# Recognizing a hydrophobic surface on a glycosyltransferase 2-like protein

A helical surface rich in leucine, isoleucine and methionine offers a binder much to bury but few directional bonds to fix its orientation. The problem is to complement such a surface while satisfying the polar groups around it. Here the site belongs to a glycosyltransferase 2-like domain-containing protein, and the binder is a 93-residue miniprotein with two helices.

Target sequence: MAQNGTQTDHRVTCIIPAYNEGPRIAAVLRVATAHALIDRVLVVDDGSSDTTAEIAAEFDRVEVIRLPENGGKTRAVATGLSRSNSPFVLLLDSDLTGLVNGDLAALILPVLDGRADIAISLRGNTPGIWKVLGLDYISGERMLRRDLIAAQLGELAELPPFGLEVWMNRICVALGARIAIVPWRRVASTSKNRKFGVIGGLKADMRMMGDLFRCIPPLQLLRQIIGMLQLRVQIAPTGRRRRRPGRRIFERN

Starting binder: DDDDDDDDDADDDEEDEEEAEEARERFNELQEEELEAIDELEAEREQAEAELNDDDDEENREELEELNKKAVILVYKALKALGEFNKAIKRAN

A model of the two together, with the target as the first chain:
């Protein structure tokens, strides 16, 4: 039963695209389905050939949408968005490790409480260039108001790789959305067969940049990133060194 | 006595705002040359794309590929500079 019987529509639908993530998806679903701030969990199975869909279907509160073949993450997320109408959307990748309840709360609450329009994760294994920048331009973990993107959902299914993230970022900049960056220092996305060599991270960053330029011209990418950095909001008033206000209050009178 | 801390907090806020403004100005100066180089490179890329669309041969493909490699390098350098700017802003705040 809902608390106190009074409610404003704060429903959160979590959309989790998955393709051949049978060994990893249960860890994410255990946290997502147990979280008090998440009302629905939609797993969009992008044509998996392993047990991904079957494992997801064993979880309470999980609806599984099985697509007939692999069409990519963007199409899977577009499907989940088209099958939901909650005023808030949480996007999570299906291969996260180290995710705990507090991480989800940290991503959800800034948007749910109206302090930001979108919250974007910054994971412990985020590519090096995004860690240096302090913003993961291609993060797959985002909490947002649905009405930020609702008018443009029709174009989503035809986007190329990284197209979802580029598309959302463009909308955020165009609308002046307030962006919260949420550190997830102990959360990682599993890398398939990624090998760490002597120079490891730089080659991966450069390849990622090349792939991004298939979606967005270089100058436009920089303008979007600058715009996003300017739109960041602090979740709390921090960054000043000062005495705790509560201690001063106790010392007065 | 502890009420005088409100005046100290106001002074700290003004100093933090001044440091942030100075960091923005330094960032804008450092980025101007990089943004101009990227603008020039975008114009060259657009011309190379037009030439490739008119005549799809190996020379035109190689020219576009070389310009794309240059673009990756310039954008990566600009992003690293932005990251240093972000660190400076956080230290000032």
């Amino acid at each position: 039963m809902a608390q106190n019987g009074t409610q404003t529509d704060h429903r959160v639908t979590c959309i989790i695209p998955a393709y051949n993530e049978g060994p990893r998806i249960a860890a994410v679903l255990r946290v997502a389905t147990a979280h008090a701030l998440i009302d629905r969990v939609l797993v969009v199975d992008d044509g998996s050939s392993d047990t991904t869909a079957e494992i997801a279907a064993e979880f309470d509160r999980v609806e599984v949408i099985r697509l007939p073949e692999n069409g990519g993450k963007t199409r899977a997320v577009a499907t989940g968005l088209s099958r939901s109408n909650s005023p808030f959307v949480l996007l999570l990748d299906s291969d996260l490790t180290g995710l705990v309840n507090g991480d989800l709360a940290a991503l959800i609450l800034p948007v749910l409480d109206g302090r930001a329009d979108i919250a974007i994760s910054l994971r412990g294994n985020t590519p090096g260039i995004w860690k240096v920048l302090g913003l993961d331009y291609i993060s797959g973990e985002r909490m947002l108001r649905r009405d930020l993107i609702a008018a443009q959902l029709g174009e989503l299914a035809e986007l190329p790789p990284f197209g979802l993230e580029v598309w959302m970022n463009r909308i955020c900049v165009a609308l002046g959305a307030r962006i919260a960056i949420v550190p997830w220092r102990r959360v990682a996305s599993t890398s398939k067969n990624r090998k760490f060599g002597v120079i490891g991270g730089l080659k991966a960053d450069m390849r990622m940049m090349g792939d991004l330029f298939r979606c967005i011209p270089p100058l436009q990418l920089l303008r979007q990133i600058i715009g996003m950095l300017q739109l960041r909001v602090q979740i709390a008033p921090t960054g000043r060194r000062r005495r705790r206000p509560g201690r001063r209050i106790f010392e007065r009178n | 006595d502890d009420d005088d801390d409100d005046d100290d907090d106001a002074d700290d806020d003004e100093e933090d705002e001044e440091e942030a403004e100075e960091a923005r100005e330094r960032f804008n100066e450092l980025q101007e040359e990089e943004l101009e180089a990227i603008d020039e490179l975008e114009a060259e890329r657009e011309q190379a794309e037009a030439e490739l669309n008119d005549d799809d041969d190996e020379e035109n493909r190689e020219e576009l590929e070389e310009l794309n490699k240059k673009a990756v390098i310039l954008v990566y350098k600009a992003l690293k500079a932005l990251g240093e700017f972000n660190k400076a802003i956080k230290r000032a705040n």

Every structure and binding outcome here comes from prediction, and none from measurement. Each design mutates the template, the best binder so far, and is compared with it. Residue numbers above 100 belong to the target, and lower ones to the binder.

## 1. Positions 13, 90 and 93

The first design changes aspartate 13 to glutamate, lysine 90 to glutamate and asparagine 93 to glutamine. Asp13 forms a salt bridge with the target's Arg240, which Asn93 grazes. Lys90 has no lasting contact.

Predicted affinity rises sharply, and this design becomes the template. The salt bridge disappears, while Glu90 and Gln93 merely brush Gly134 and Gln234. The binder resettles, giving up some second-helix contacts as Leu35, Ile38 and Leu41 of the first helix gain contacts with the target's Ile226, Arg223 and Leu219, respectively. That packing may explain the gain, but no single mutation can be credited.

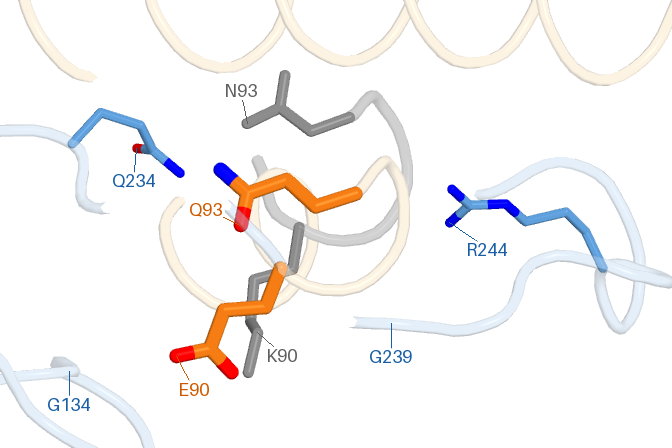
Lysine 90 to glutamate and asparagine 93 to glutamine near the target's Gly134 and Gln234, with old side chains gray, new ones orange and target residues blue. Each close-up shows one of several predicted models, with close polar atoms joined by dashes; the text counts only contacts that most of the models share.

## 2. Positions 31, 75 and 78

This design combines glutamine 31 to phenylalanine, valine 75 to glutamate and alanine 78 to isoleucine. Gln31 rests on the target's Ile226, Val75 on Phe213, Pro218 and Leu222, and Ala78 on Leu222.

It is a far poorer predicted binder. Phe31 and Ile78 keep the same partners, but Glu75 trades Phe213 for Leu219 as the binder moves. A carboxylate among nonpolar groups is a plausible cause, although the other mutations may contribute.

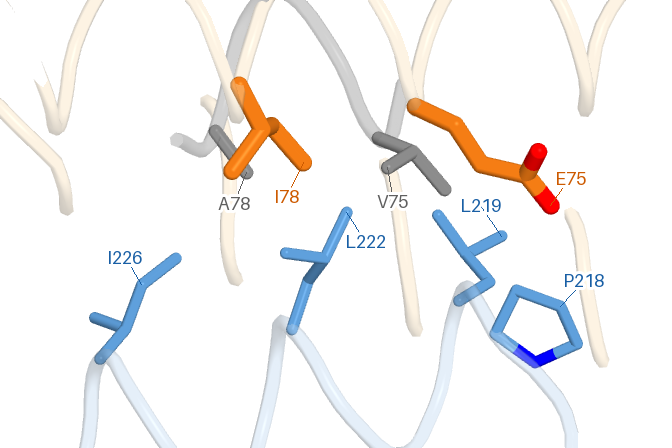
Valine 75 to glutamate and alanine 78 to isoleucine beside the target's Pro218, Leu219 and Leu222.

## 3. Position 86

The mutation is asparagine 86 to methionine. Asn86 lies against the target's Leu133 and hydrogen-bonds to Arg232 and the backbone of Val132 and Leu133.

Predicted affinity falls steeply. Met86 meets Phe250 instead, and the first helix loses contacts with Ile226 and Leu229. Methionine cannot reproduce the amide's hydrogen bonds, which probably hold this end of the binder in register.

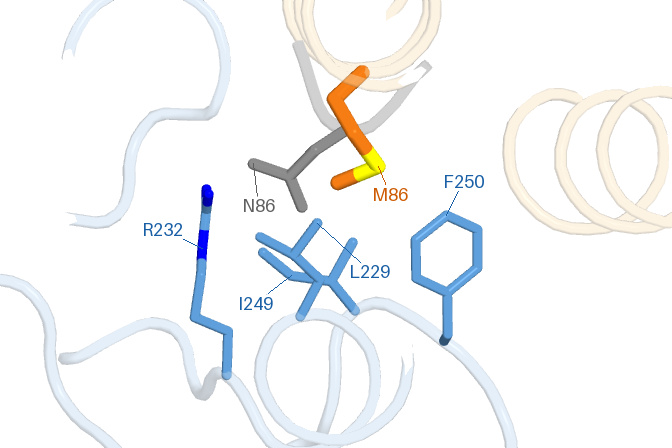
Asparagine 86 to methionine near the target's Arg232 and Phe250.

## 4. Positions 12 and 26

Here the mutations are aspartate 12 to asparagine and arginine 26 to glutamate. Neither original residue touches the target consistently.

The result is a much poorer predicted binder. The replacements make no stable contact either, yet the binder moves and Asn86 loses its bond to the target's Val132. Local contacts do not explain why.

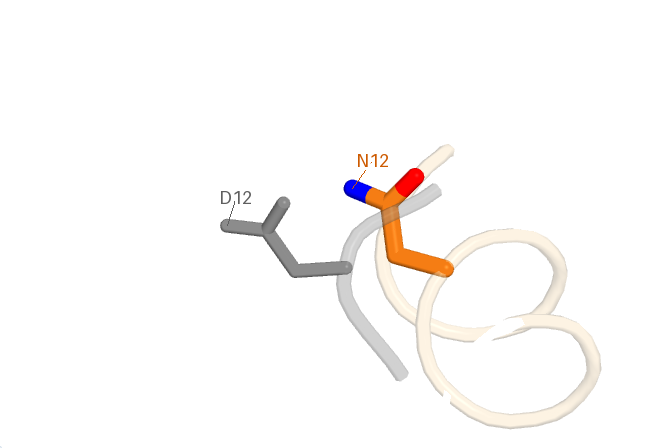
Aspartate 12 to asparagine, with no target residue close enough to draw.

## 5. Positions 38 and 42

Two mutations come together, isoleucine 38 to glutamine and glutamate 42 to threonine. Ile38 contacts the target's Leu219, Leu222 and Arg223. Glu42 lies along Leu219 and pairs its charge with Arg223.

Predicted affinity falls. The binder docks differently, with Gln38 against Val132 and Thr42 touching Lys131 and hydrogen-bonding to the Val132 backbone. Losing both a hydrophobic side chain and a long acidic one probably undermines the original arrangement.

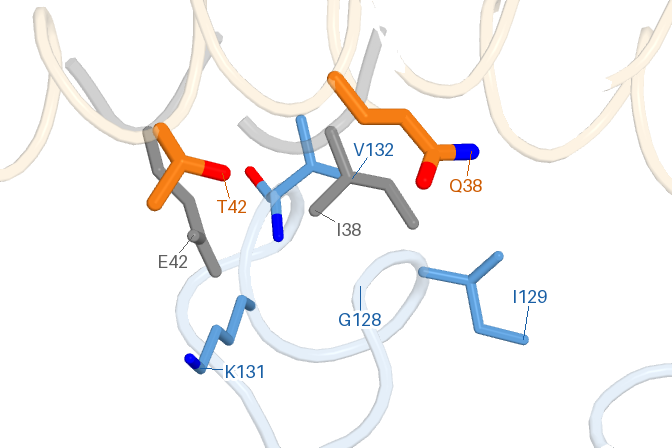
Isoleucine 38 to glutamine and glutamate 42 to threonine near the target's Lys131 and Val132.

## 6. Position 38

Changing isoleucine 38 to leucine places an isomer where the template meets the target's Leu219, Leu222 and Arg223.

Predicted affinity falls a long way. Leu38 only skims Pro218 and Leu219, and the displaced binder loses the salt bridge from its Asp39 to Arg223. Hydrophobicity hardly changes, so the position of the branch appears to matter.

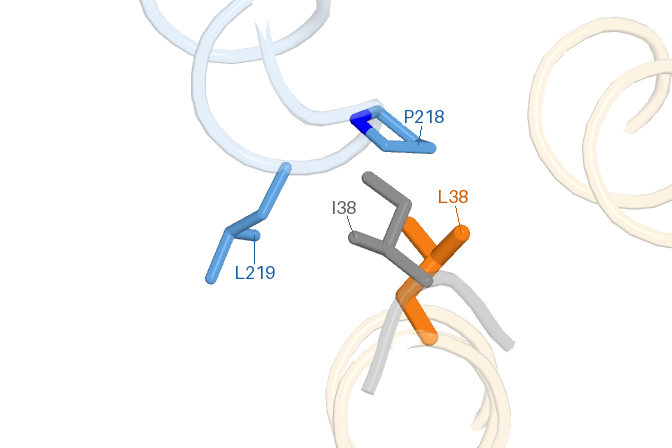
Isoleucine 38 to leucine beside the target's Pro218 and Leu219.

## 7. Position 8

This design changes aspartate 8 to glycine, at a position with no persistent target contact.

It is a poorer predicted binder. Gly8 also stays clear of the target, but the binder moves and its Phe27 leaves Leu229. Glycine may loosen the first helix, though the contacts offer no direct explanation.

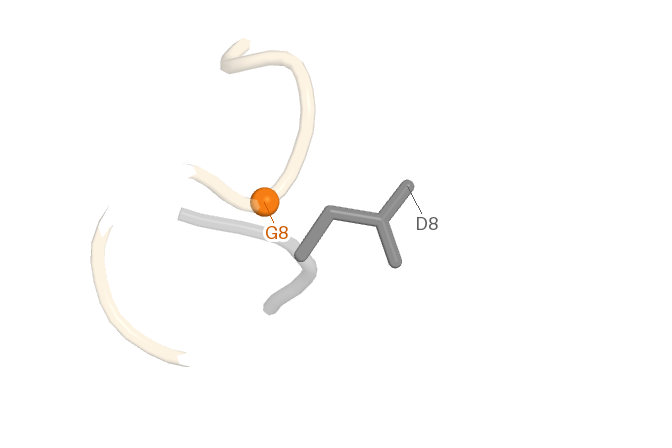
Aspartate 8 to glycine, with no target residue within drawing range.

## 8. Position 42

The mutation of glutamate 42 to asparagine replaces a residue that touches the target's Leu219 and forms a salt bridge with Arg223.

Predicted affinity falls sharply, and the binder cannot be placed reliably. Asparagine is shorter and uncharged, and either difference could be responsible.

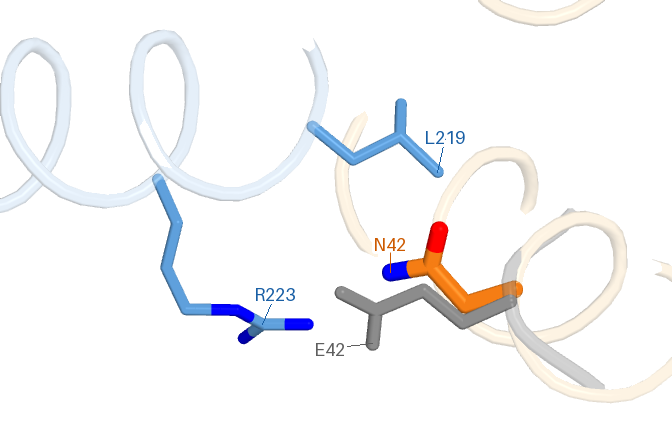
Glutamate 42 to asparagine, overlaid on the template near the target's Leu219 and Arg223.

## 9. Position 71

Next comes alanine 71 to serine. Ala71 sits against the target's Leu219.

This is a better predicted binder and becomes the template. Ser71 keeps the same partner, so the contacts leave the gain unexplained. The position evidently accommodates a small polar side chain.

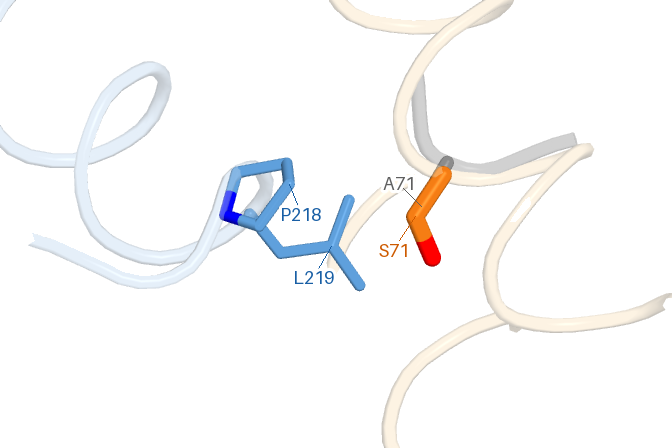
Alanine 71 to serine beside the target's Pro218 and Leu219.

## 10. Positions 75 and 78

The mutations are valine 75 to isoleucine and alanine 78 to methionine. Both original residues touch the target's Leu222, and Val75 also meets Phe213 and Pro218.

Predicted affinity falls substantially. Met78 stays on Leu222, while Ile75 exchanges it for Met209, and the first helix loses contacts with Ile226 and Leu229. The combined bulk may lever the binder out of position.

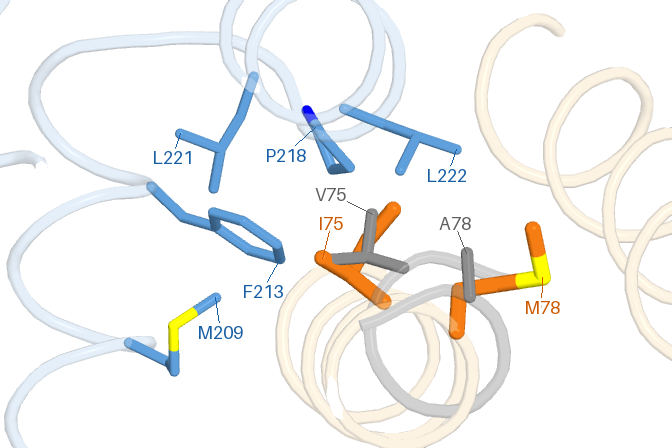
Valine 75 to isoleucine and alanine 78 to methionine near the target's Met209, Phe213 and Leu222.

## 11. Positions 76 and 87

This design pairs tyrosine 76 to phenylalanine with lysine 87 to glutamine. Tyr76 lies on the target's Met206 and Met209, and Lys87 on Val132.

Predicted affinity rises, and both mutations pass into the template. Phe76 retains the methionines and adds Ile129 and Phe213, while Gln87 stays on Val132. Without its hydroxyl, the ring may fit this nonpolar patch better, although its effect cannot be separated from that of Gln87.

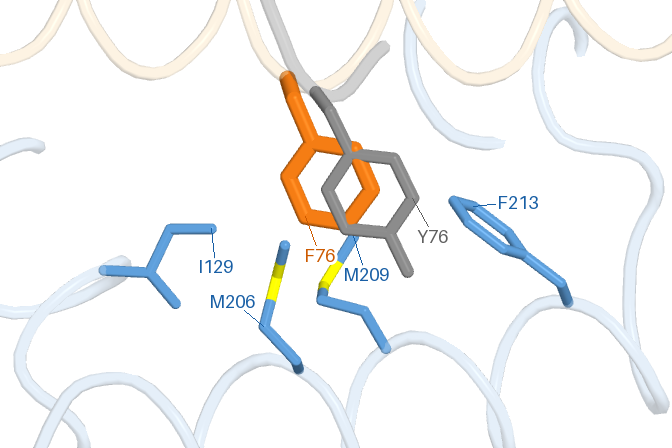
Tyrosine 76 to phenylalanine among the target's Ile129, Met206, Met209 and Phe213.

## 12. Position 42

Changing glutamate 42 to aspartate keeps the charge and removes a methylene. In the current template, Glu42 touches only the target's Leu219.

The design is a far poorer predicted binder. Asp42 forms a salt bridge with Arg223 but leaves Leu219 as the binder moves. Threonine, asparagine and aspartate are all shorter than glutamate, which suggests that reach matters here and charge alone is insufficient.

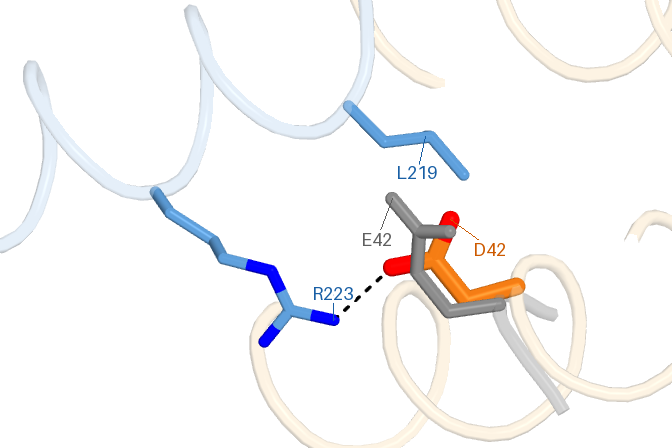
Glutamate 42 to aspartate beside the target's Leu219 and Arg223.

## 13. Position 34

The mutation is glutamate 34 to serine. Glu34 makes only glancing contact with the target's Ile226.

Predicted affinity is essentially unchanged, and the template stays. Ser34 touches Ile226 just as lightly, consistent with a peripheral position.

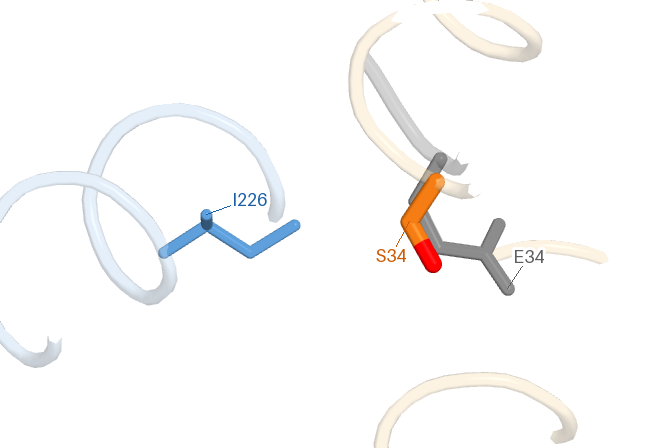
Glutamate 34 to serine near the target's Ile226.

## 14. Positions 75, 86 and 92

This design changes valine 75 to serine, asparagine 86 to methionine and alanine 92 to glycine. Val75 meets the target's Phe213, Pro218 and Leu222, and Asn86 bonds to Val132, Leu133 and Arg232. Ala92 has no regular partner.

Predicted affinity falls steeply, and no dependable binding arrangement emerges. Met86 is already unfavorable alone in design 3, and Ser75 may compound the loss by removing nonpolar surface.

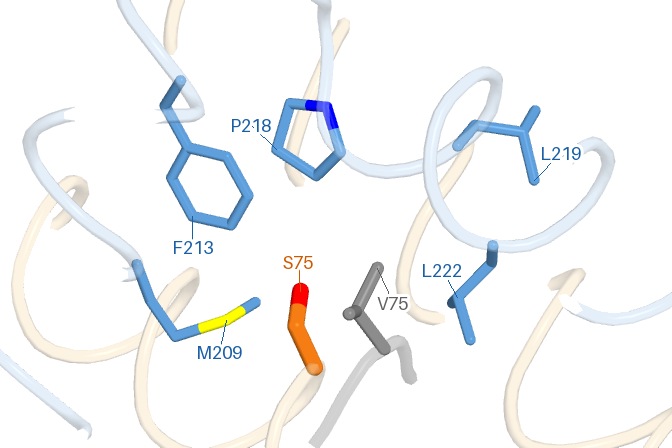
Valine 75 to serine near the target's Phe213, Pro218 and Leu222.

## 15. Positions 75 and 92

The mutations are valine 75 to leucine and alanine 92 to leucine. Val75 nestles among the target's Phe213, Pro218 and Leu222, while Ala92 makes no sustained contact.

This is a much poorer predicted binder. Leu75 keeps those partners and Leu92 brushes Arg242, but the binder is displaced. Valine's compact shape may fit best, although position 75 is never mutated alone.

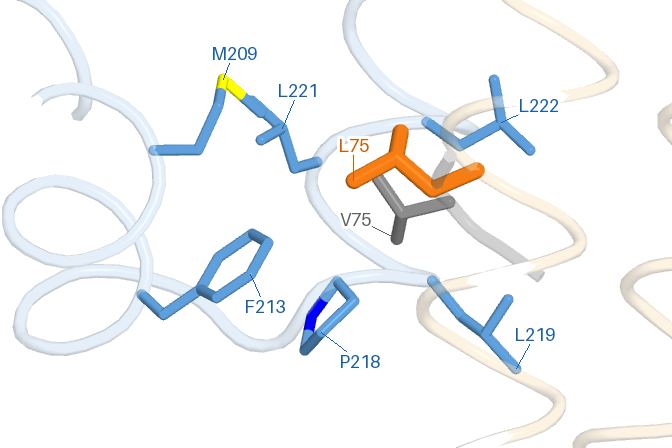
Valine 75 to leucine among the target's Phe213, Pro218 and Leu222.

## What the target wants from a binder

Design 11 is the best overall, a far better predicted binder than the start, with a confidently modelled interface. It carries Glu13, Ser71, Phe76, Gln87, Glu90 and Gln93.

Final binder: DDDDDDDDDADDEEEDEEEAEEARERFNELQEEELEAIDELEAEREQAEAELNDDDDEENREELEELNKKSVILVFKALKALGEFNQAIERAQ

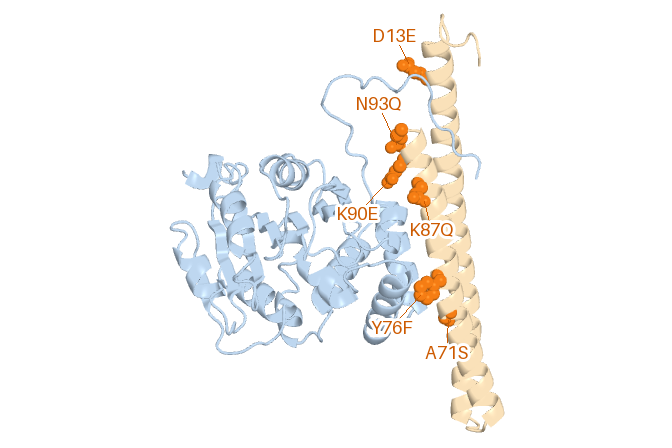
The final complex, with the target pale blue, the binder pale orange and side chains that differ from the start as orange spheres.

The predictions favor closely fitted nonpolar side chains at the center. On the binder's second helix, compact Val75 and Ala78 meet the target's Leu222, aromatic Phe76 covers Ile129, Met206, Met209 and Phe213, and Leu79 reaches Leu133 and Ile225. On the first helix, β-branched Ile38 fits against Leu219, Leu222 and Arg223, flanked by Leu35 on Ile226 and Leu41 on Leu219.

At the margins, the predictions favor Asn86 for its hydrogen bonds to the target's backbone and Arg232, and long Glu42 and small Ser71 beside Leu219. Asp39 supplies a salt bridge to Arg223, and position 34 tolerates serine.

They disfavor leucine at binder position 38, shorter residues at 42, methionine at 86, and the tested combinations that alter Val75 or enlarge Ala78. Even mutations away from the interface can lower predicted affinity.